Scientist: The target is a DUF2007 domain-containing protein from Archaea: MYRVFRLPPSRANALDLLLKDDLVGRQSIVSRDARSLGVAGDGTLVLVEGSDAGVGRAEALLKDIATVLPVSEAETAYGRFRSQDDDAASGMGLIFGV

The starting binder is this miniprotein: GIIEEIEKLLDEAYELIKRYLKSEAVDSEILNFLIEVRSVIYRAVRRAAEEDDEEELEKYKEYLKGFRDFLEELLEEVEEEENQ

This is the structural model for those sequences.
Amino acid sequence: MYRVFRLPPSRANALDLLLKDDLVGRQSIVSRDARSLGVAGDGTLVLVEGSDAGVGRAEALLKDIATVLPVSEAETAYGRFRSQDDDAASGMGLIFGV
Amino acid sequence: GIIEEIEKLLDEAYELIKRYLKSEAVDSEILNFLIEVRSVIYRAVRRAAEEDDEEELEKYKEYLKGFRDFLEELLEEVEEEENQ
């Protein structure tokens, strides 16, 4: 399961809240500036992916801080996050490969 | 098996990242990089497990070992400075 959240510019540091939670912090958490993903609007997009319980708890933690992207926008953003994973994986092979 | 080994390495990386987050030397750009590395590997491993791609799983297990070593070295430097 995944959800994509939009953090307003004033709350871009909410990532600490997710990381400190023992359930949410163990999920996949990636943040990108909306412009860096080519997504309309301002602020930061946060992708949380993992167990249903972990993603649901992330949504609860962020309910007064962020908005959840509608399904169609979330699918677009997820594809953009996935596209950037290939570039990151290439760098990992050079740095963390044996 | 290999899935359990990877899950353990992912948990170890999370604990090390959390120690870095709580340190006095935490830098937000470094923290975001660390989280991204773990998270990209997490998603890649999920895909490899769904496809039964053992070669890919073995690749990411080795990446996680290297990442753990990097995290341990980072924390040693940060914690040594705090003790001075």
């Amino acid at each position: 399961m995944y959800r994509v959240f939009r953090l307003p510019p004033s709350r871009a540091n909410a990532l600490d809240l997710l990381l400190k939670d023992d359930l949410v912090g163990r999920q996949s958490i990636v943040s990108r500036d909306a412009r860096s993903l080519g997504v309309a609007g301002d602020g930061t997009l946060v992708l949380v992916e993992g167990s249903d319980a972990g993603v649901g708890r992330a949504e609860a933690l962020l309910k007064d801080i962020a908005t959840v992207l509608p399904v169609s926008e979330a699918e677009t953003a997820y594809g953009r996050f996935r596209s950037q994973d290939d570039d990151a994986a290439s760098g990992m092979g050079l740095i963390f490969g044996v | 098996g290999i899935i359990e080994e990877i899950e353990k390495l992912l948990d170890e990386a999370y604990e090390l990242i959390k120690r870095y987050l709580k340190s006095e030397a935490v830098d937000s750009e470094i923290l975001n990089f660390l989280i991204e590395v773990r998270s990209v590997i997490y998603r890649a491993v999920r895909r490899a497990a769904e496809e039964d791609d053992e070669e890919e799983l073995e690749k990411y297990k080795e990446y996680l070992k290297g990442f753990r070593d990097f995290l341990e070295e980072l924390l040693e430097e940060v914690e040594e400075e705090e003790n001075q």

Colleague: All structures and binding changes here are computed predictions, not observations.

Scientist: Would Arg46 to Gln in the binder's second helix, with Tyr63 to Asp in its third, be a step backward?

Colleague: No, the prediction is more like standing still, so the starting design remains the running best. Gln46 gives up a salt bridge to target Glu49, and Asp63 loses most of tyrosine's packing around target Met92 and Phe96. Binder Phe33 gains contact with target Ile95, which may compensate.

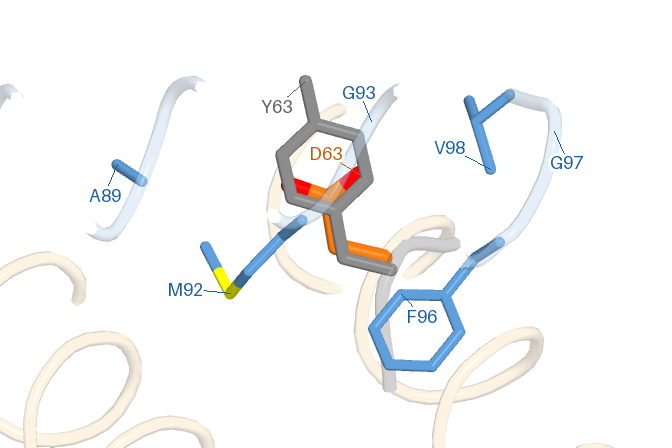
Binder Tyr63 to Asp near target Met92, Phe96 and Val98, with the old side chain gray, the new one orange and target residues blue. In every panel, a dashed line is a polar contact in that particular model; the description keeps to bonds found in a majority of the models.

Scientist: Would Asn32 to His in helix two, with Phe67 to Tyr in helix three, help or hurt?

Colleague: Neither, really, as modelled, and neither is kept. His32 rests against target Leu15, which asparagine only grazed. Tyr67 meets target Phe96 as phenylalanine did, so the extra hydroxyl seems tolerated.

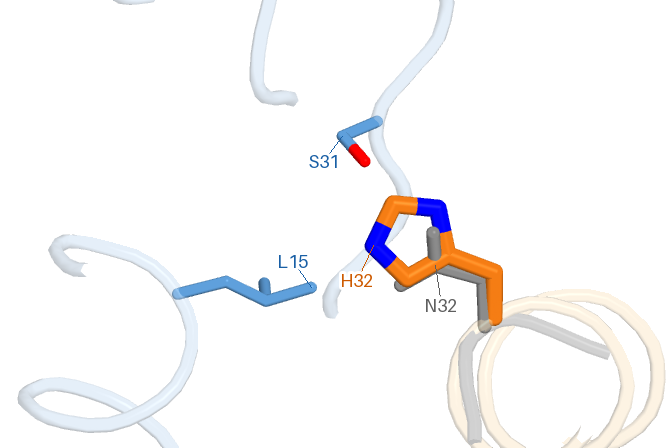
Binder Asn32 to His near target Leu15 and Ser31.

Scientist: Would a variant with Leu21 to Tyr in helix one, plus Leu31 to Tyr and Arg43 to Glu in helix two, bind weaker or stronger?

Colleague: Much weaker, by prediction. Tyr21 adds a hydrogen bond to target Asp16, and Tyr31 stays on target Leu19. Arg43, though, formed a salt bridge with target Asp85. Glutamate pairs with target Arg82 instead but sits near the negative target Glu49, so the charge reversal is a plausible culprit.

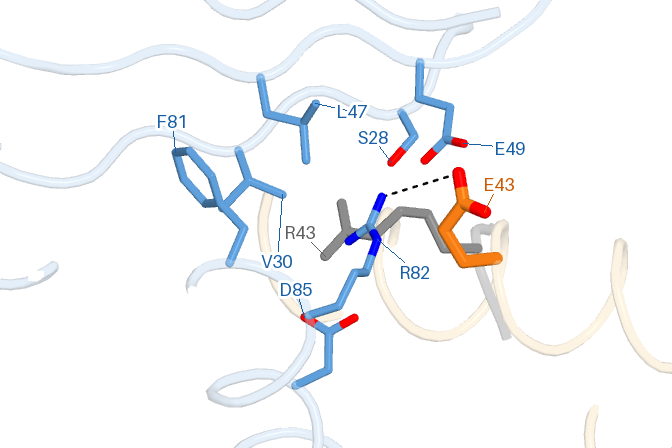
Binder Arg43 to Glu among target Glu49, Arg82 and Asp85.

Scientist: Would Glu36 to Asn and Ser39 to Gly in helix two, with Tyr63 to Leu, be a step backward?

Colleague: No, a large predicted step forward, and all three enter the running best. Asn36 trades a salt bridge with target Arg32 for packing on target Val30 and a hydrogen bond to the backbone of target Ser31. Gly39 sheds serine's side-chain contacts but keeps the backbone hydrogen bond to target Ser28, perhaps letting the helix lie closer to that strand. Leu63 stays on the target's hydrophobic Met92 and Phe96 and reaches its Val98. The credit can't be divided among them.

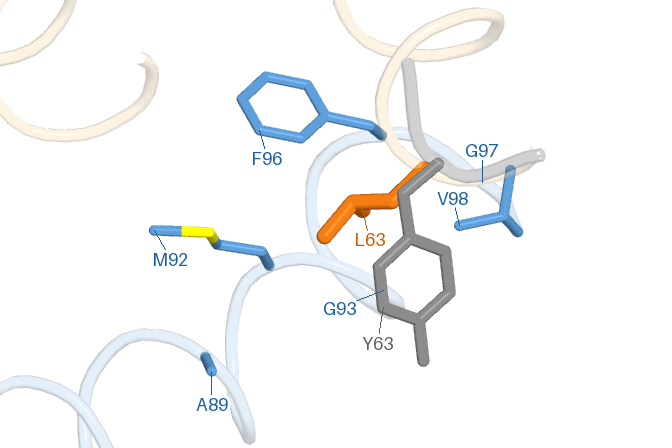
Binder Tyr63 to Leu near target Met92, Phe96 and Val98.

Scientist: Would Leu31 to Ile with Arg46 to Glu help or hurt?

Colleague: The prediction says hurt. Ile31 still touches target Leu19, but Glu46 replaces the salt bridge to target Glu49 with a pair of like charges. Since neutral glutamine was tolerated there, repulsion may matter more than the lost bridge.

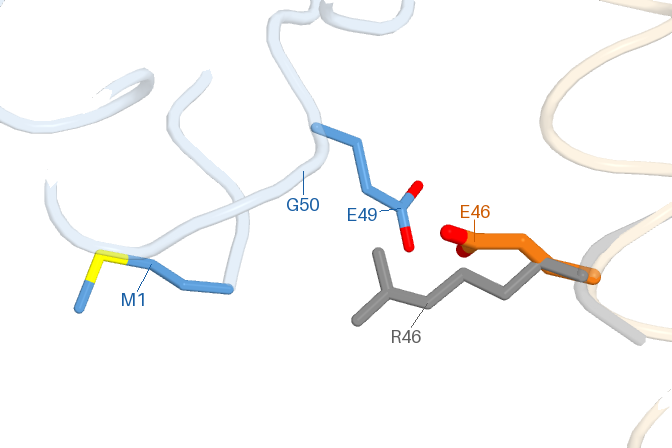
Binder Arg46 to Glu near target Glu49 and Gly50.

Scientist: Weaker or stronger with Lys18 to Gln in helix one, Leu31 to Met, and Tyr60 to Thr in helix three?

Colleague: Far weaker, as computed. Gln18 exchanges a salt bridge with target Asp22 for a hydrogen bond to the backbone of target Leu19. Met31 keeps touching that leucine, while Thr60 loses a marginal contact with target Ala89. Binder Tyr14 also loses its backbone hydrogen bonds to the target, suggesting that helix one is less well anchored.

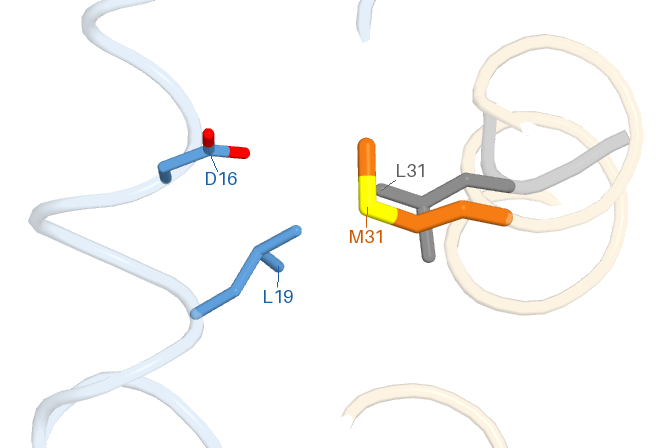
Binder Leu31 to Met near target Asp16 and Leu19.

Scientist: Would Val37 to Ser with Arg43 to Lys, both in helix two, set the binder back?

Colleague: No, it is a predicted advance, and both join the running best. Lys43 loses a hydrogen bond to target Ser28 but keeps the bridge to target Asp85 and the packing on target Leu47 and Glu49. Ser37 touches target Phe96 but no longer its Met92. These contacts don't explain the gain.

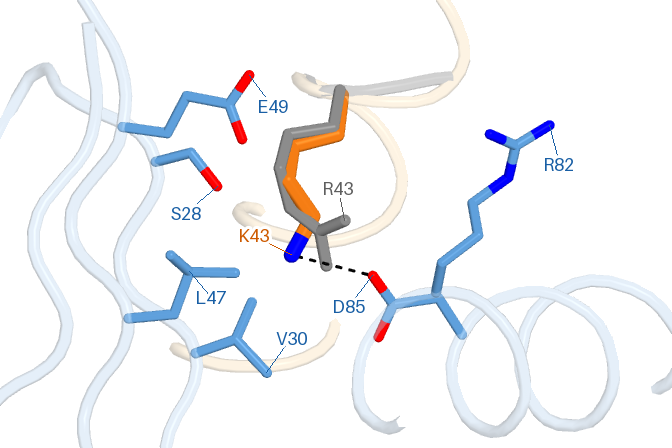
Binder Arg43 to Lys among target Ser28, Leu47, Glu49 and Asp85.

Scientist: Would Val40 to Glu and Tyr42 to Phe, also in helix two, help or hurt?

Colleague: Hurt badly, in the prediction. Phe42 preserves the ring's packing on target Gln27 and Ser28. Valine fitted against target Asp85 and Met92, whereas Glu40 brings a negative charge beside that aspartate. A new salt bridge to target Arg32 apparently can't make up for it.

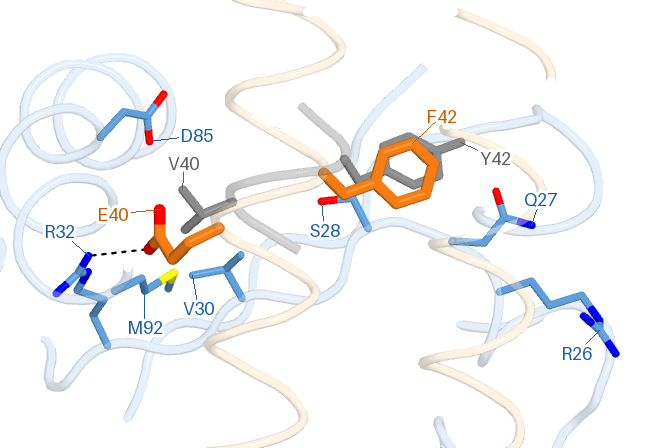
Binder Val40 to Glu and Tyr42 to Phe near target Gln27, Ser28, Arg32, Asp85 and Met92.

Scientist: Would the variant with Leu21 to Asn and Gly39 to Val bind weaker than the running best, or stronger?

Colleague: Much weaker is the expectation, and its placement on the target is too uncertain to read contacts from. Leu21 lay against target Asp16, Leu19 and Lys20. Gly39 bonded through its backbone to target Ser28, and I suspect a branched valine cannot fit so near that strand.

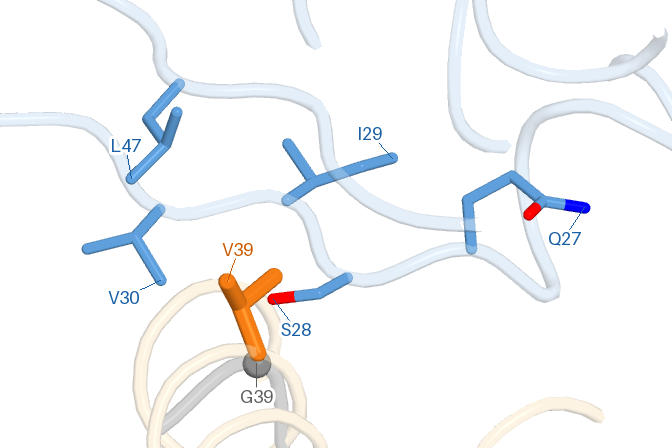
Binder Gly39 to Val near target Ser28, Ile29 and Val30, with the variant laid onto the earlier design's pose.

Scientist: Would Asn36 to His with Ser37 to Phe be a step backward?

Colleague: Yes, predicted binding worsens sharply. His36 stays on target Val30, but its hydrogen bond moves from the target's Ser31 backbone to its Arg32. Phe37 adds contact with target Met92, while binder Phe33 loses target Ile95. Two neighboring rings may crowd this face.

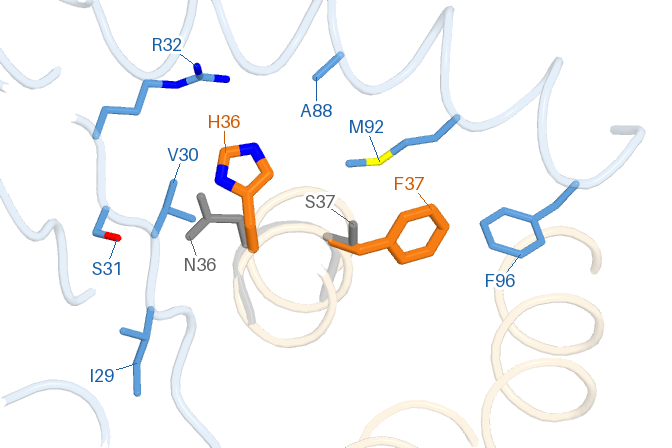
Binder Asn36 to His and Ser37 to Phe near target Val30, Ser31, Arg32, Met92 and Phe96.

Scientist: Would Tyr14 to Pro in helix one, with Leu31 to Tyr and Ser37 to Ala, help or hurt?

Colleague: Hurt a great deal, as modelled. Tyr14 packed on target Leu19, Gly25 and Arg26 and hydrogen-bonded to the target backbone. Proline keeps almost none of that and tends to disrupt helices, making it the likeliest cause. Tyr31 rests on target Leu19, and Ala37 shifts from target Phe96 to Met92.

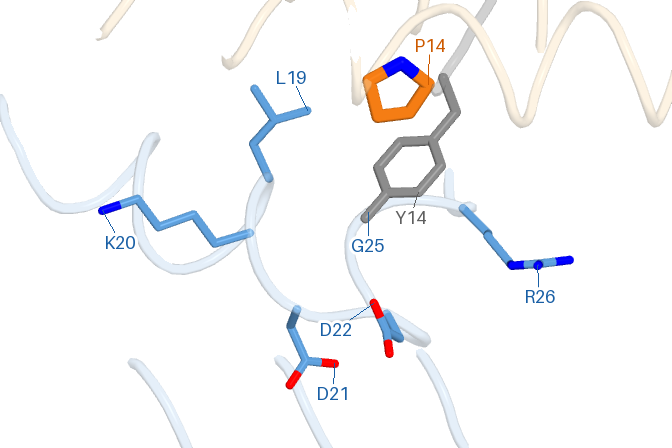
Binder Tyr14 to Pro near target Leu19, Asp21, Gly25 and Arg26.

Scientist: Weaker or stronger with Asp11 to Glu in helix one, Phe33 to Trp in helix two, and Phe67 to Tyr?

Colleague: Weaker, by prediction, though the contacts don't show why. Glu11 keeps the salt bridge to target Arg26, Trp33 still covers target Ile95 and Phe96, and Tyr67 remains on that phenylalanine.

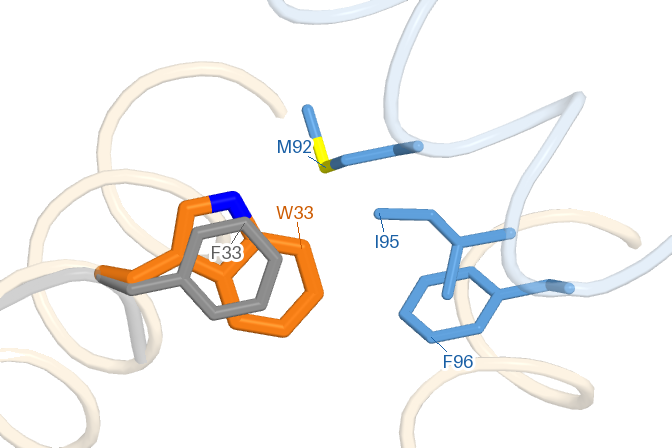
Binder Phe33 to Trp near target Met92, Ile95 and Phe96.

Scientist: Would Tyr42 to Glu with Phe67 to Tyr be a setback?

Colleague: Yes, a large predicted one. Glu42 keeps contact with target Ser28 but loses its Gln27, and binder Arg46 loses its bridge to target Glu49. Tyr67 still meets target Phe96 and was tolerated before, so replacing the ring at 42 with an acid probably does the damage.

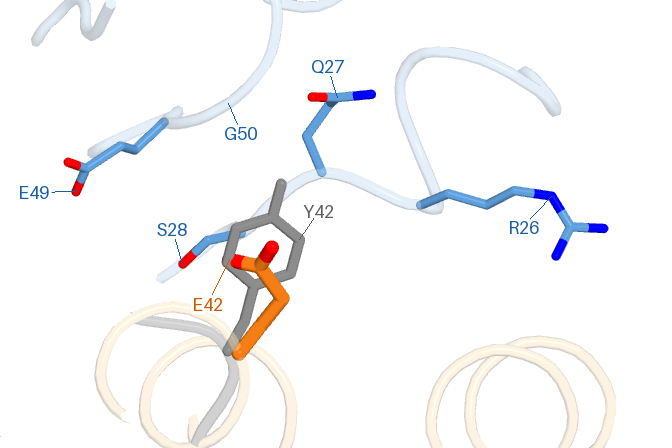
Binder Tyr42 to Glu near target Gln27, Ser28 and Glu49.

Scientist: Would Asn36 to Lys with Arg47 to Gln, farther along helix two, help or hurt?

Colleague: They are predicted to hurt considerably. Lys36 loses asparagine's contacts with target Val30 and Ser31 and puts a positive charge near target Arg32. Gln47 replaces a like-charge encounter with target Arg82 by a hydrogen bond, but forfeits a salt bridge to target Asp86. The binder's Arg46 bridge goes too, so several losses may add up.

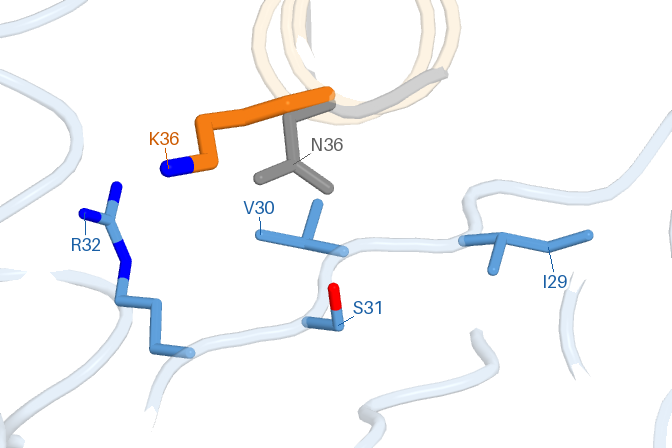
Binder Asn36 to Lys near target Val30, Ser31 and Arg32.

Scientist: Would Leu21 to Ser, with Ile35 to Val in helix two, bind weaker or stronger?

Colleague: Stronger, the prediction says, and both are carried into the running best. Ser21 gives up most of leucine's contacts. Val35 retains target Leu19 and Ile29 and adds its Leu15, while binder Leu31 settles onto target Leu19. Smaller side chains may let this hydrophobic patch fit more snugly.

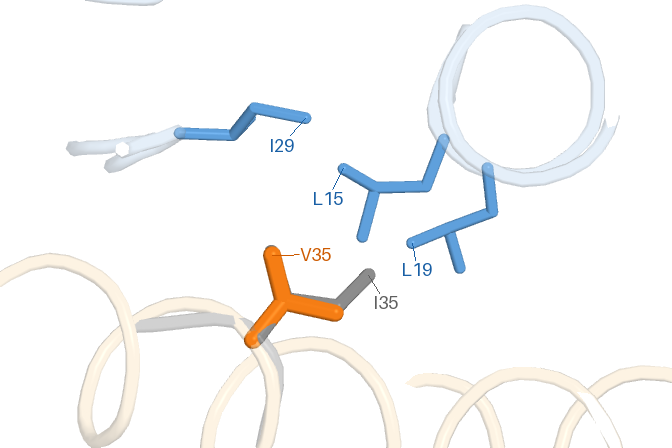
Binder Ile35 to Val among target Leu15, Leu19 and Ile29.

Scientist: Would Leu31 to Phe with Phe67 to Trp be a step backward?

Colleague: Yes, a long one, as computed. Phe31 extends from target Leu19 to its Leu15 and Asp16, and Trp67 stays on target Phe96. But binder Val35, Phe33 and Ser37 lose their contacts with target Leu19, Ile95 and Phe96, respectively. The bigger rings may prop the surfaces apart.

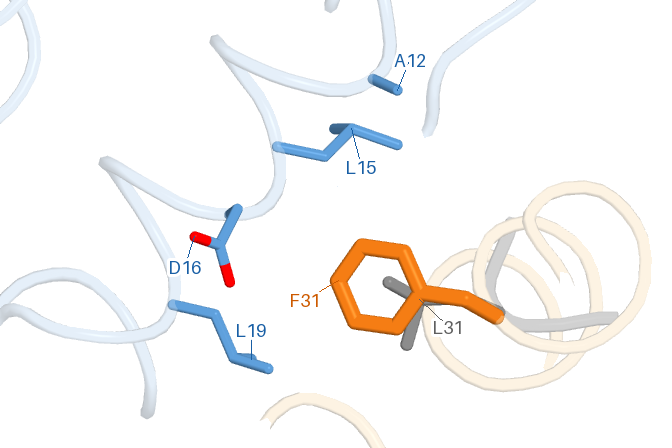
Binder Leu31 to Phe near target Leu15, Asp16 and Leu19.

Scientist: Would Tyr14 to Ser and Ile17 to Tyr in helix one, with Phe67 to Tyr, help or hurt?

Colleague: Hurt severely, by prediction, with no reliable binding arrangement emerging. Tyr14 and Ile17 both lay against target Leu19. Serine probably can't reach as tyrosine did, and a ring at 17 may not fit, but the effects can't be separated.

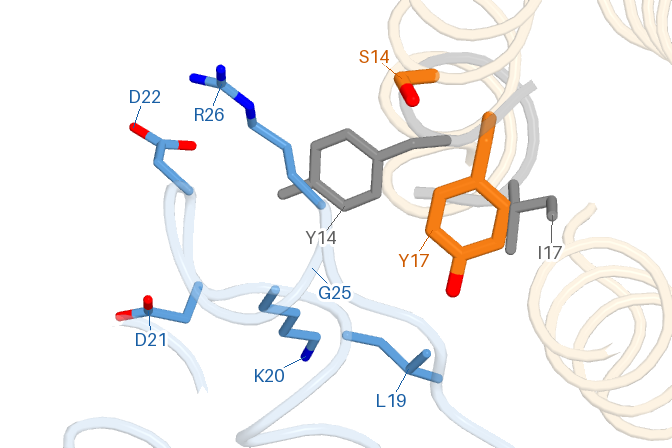
Binder Tyr14 to Ser and Ile17 to Tyr near target Leu19, Gly25 and Arg26.

Scientist: Weaker or stronger with Tyr42 to Phe, plus Glu62 to Leu in helix three?

Colleague: Roughly equal in the prediction, so the running best stands. Phe42 keeps its place on target Gln27, Ser28 and Gly50, and Leu62 firms up a faint contact with target Val98. The hydroxyl at 42 looks dispensable, which points to Glu40 as the trouble in the earlier pairing.

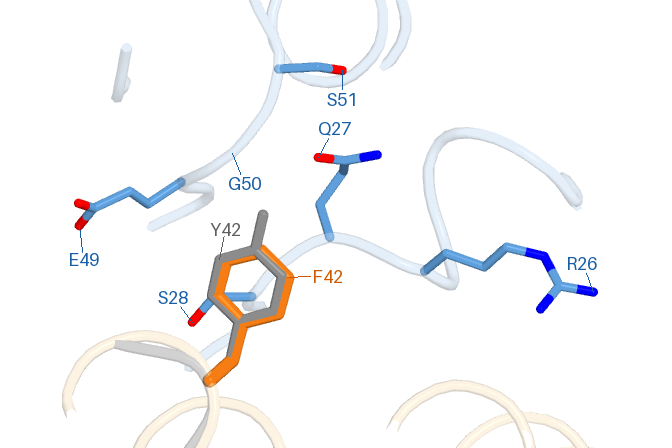
Binder Tyr42 to Phe near target Gln27, Ser28 and Gly50.

Scientist: Would Asp11 to Leu, Val40 to Arg, and Phe70 to Tyr in helix three be a step backward?

Colleague: Yes, predicted binding worsens greatly. Leu11 touches target Arg26 but can't form aspartate's salt bridge, and binder Glu15 loses its bridge to that arginine too. Arg40 pairs with target Asp85 but approaches the positive target Arg32, so either charge at 40 seems to meet an unfavorable neighbor. Tyr70 stays on target Phe96.

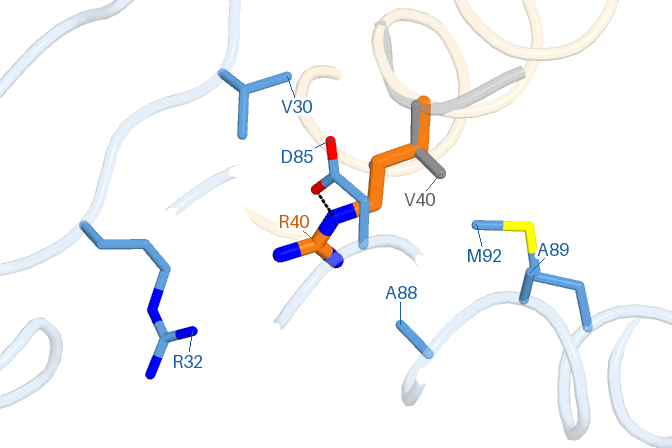
Binder Val40 to Arg near target Arg32, Asp85 and Met92.

Scientist: Which design is best overall?

Colleague: The one carrying Leu21 to Ser, Ile35 to Val, Glu36 to Asn, Val37 to Ser, Ser39 to Gly, Arg43 to Lys and Tyr63 to Leu. It is predicted to bind far better than the start, with a confidently modelled interface.

Its sequence is: GIIEEIEKLLDEAYELIKRYSKSEAVDSEILNFLVNSRGVIYKAVRRAAEEDDEEELEKYKELLKGFRDFLEELLEEVEEEENQ

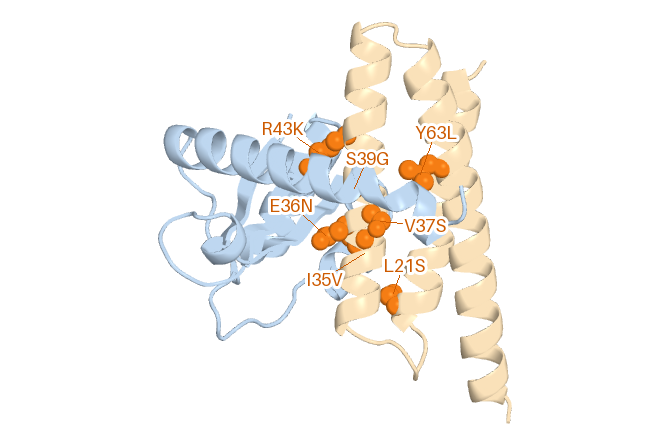
The whole final complex, with the target pale blue, the binder pale orange and side chains that differ from the start as orange spheres.

Scientist: So what does this target want from a binder?

Colleague: The predictions favor a closely fitting second helix, though changes came in groups, so single-position preferences are inferences. Along the target's strand from Ser28 to Ser31, they favor binder Gly39, a hydrogen-bonding Asn36 and an aromatic ring at 42, with a compact, uncharged Val40 nearby.

The target's hydrophobic patch around Leu15 and Leu19 suits binder Ile17, Leu31 and Val35, with Tyr14 anchoring alongside. Its patch at Met92, Ile95 and Phe96 suits binder Phe33, Ile41, Leu63, Phe67 and Phe70, with a small Ser37.

Favored charges complement the target: binder Asp11 and Glu15 facing its Arg26, and binder Lys18, Lys43, Arg46 and Arg47 facing its Asp22, Asp85, Glu49 and Asp86, respectively. In the binder, the predictions argue against acids at 42, 43 and 46, lysine at 36, either charge at 40, losing Tyr14, and extra bulk at 31, 37 or 39.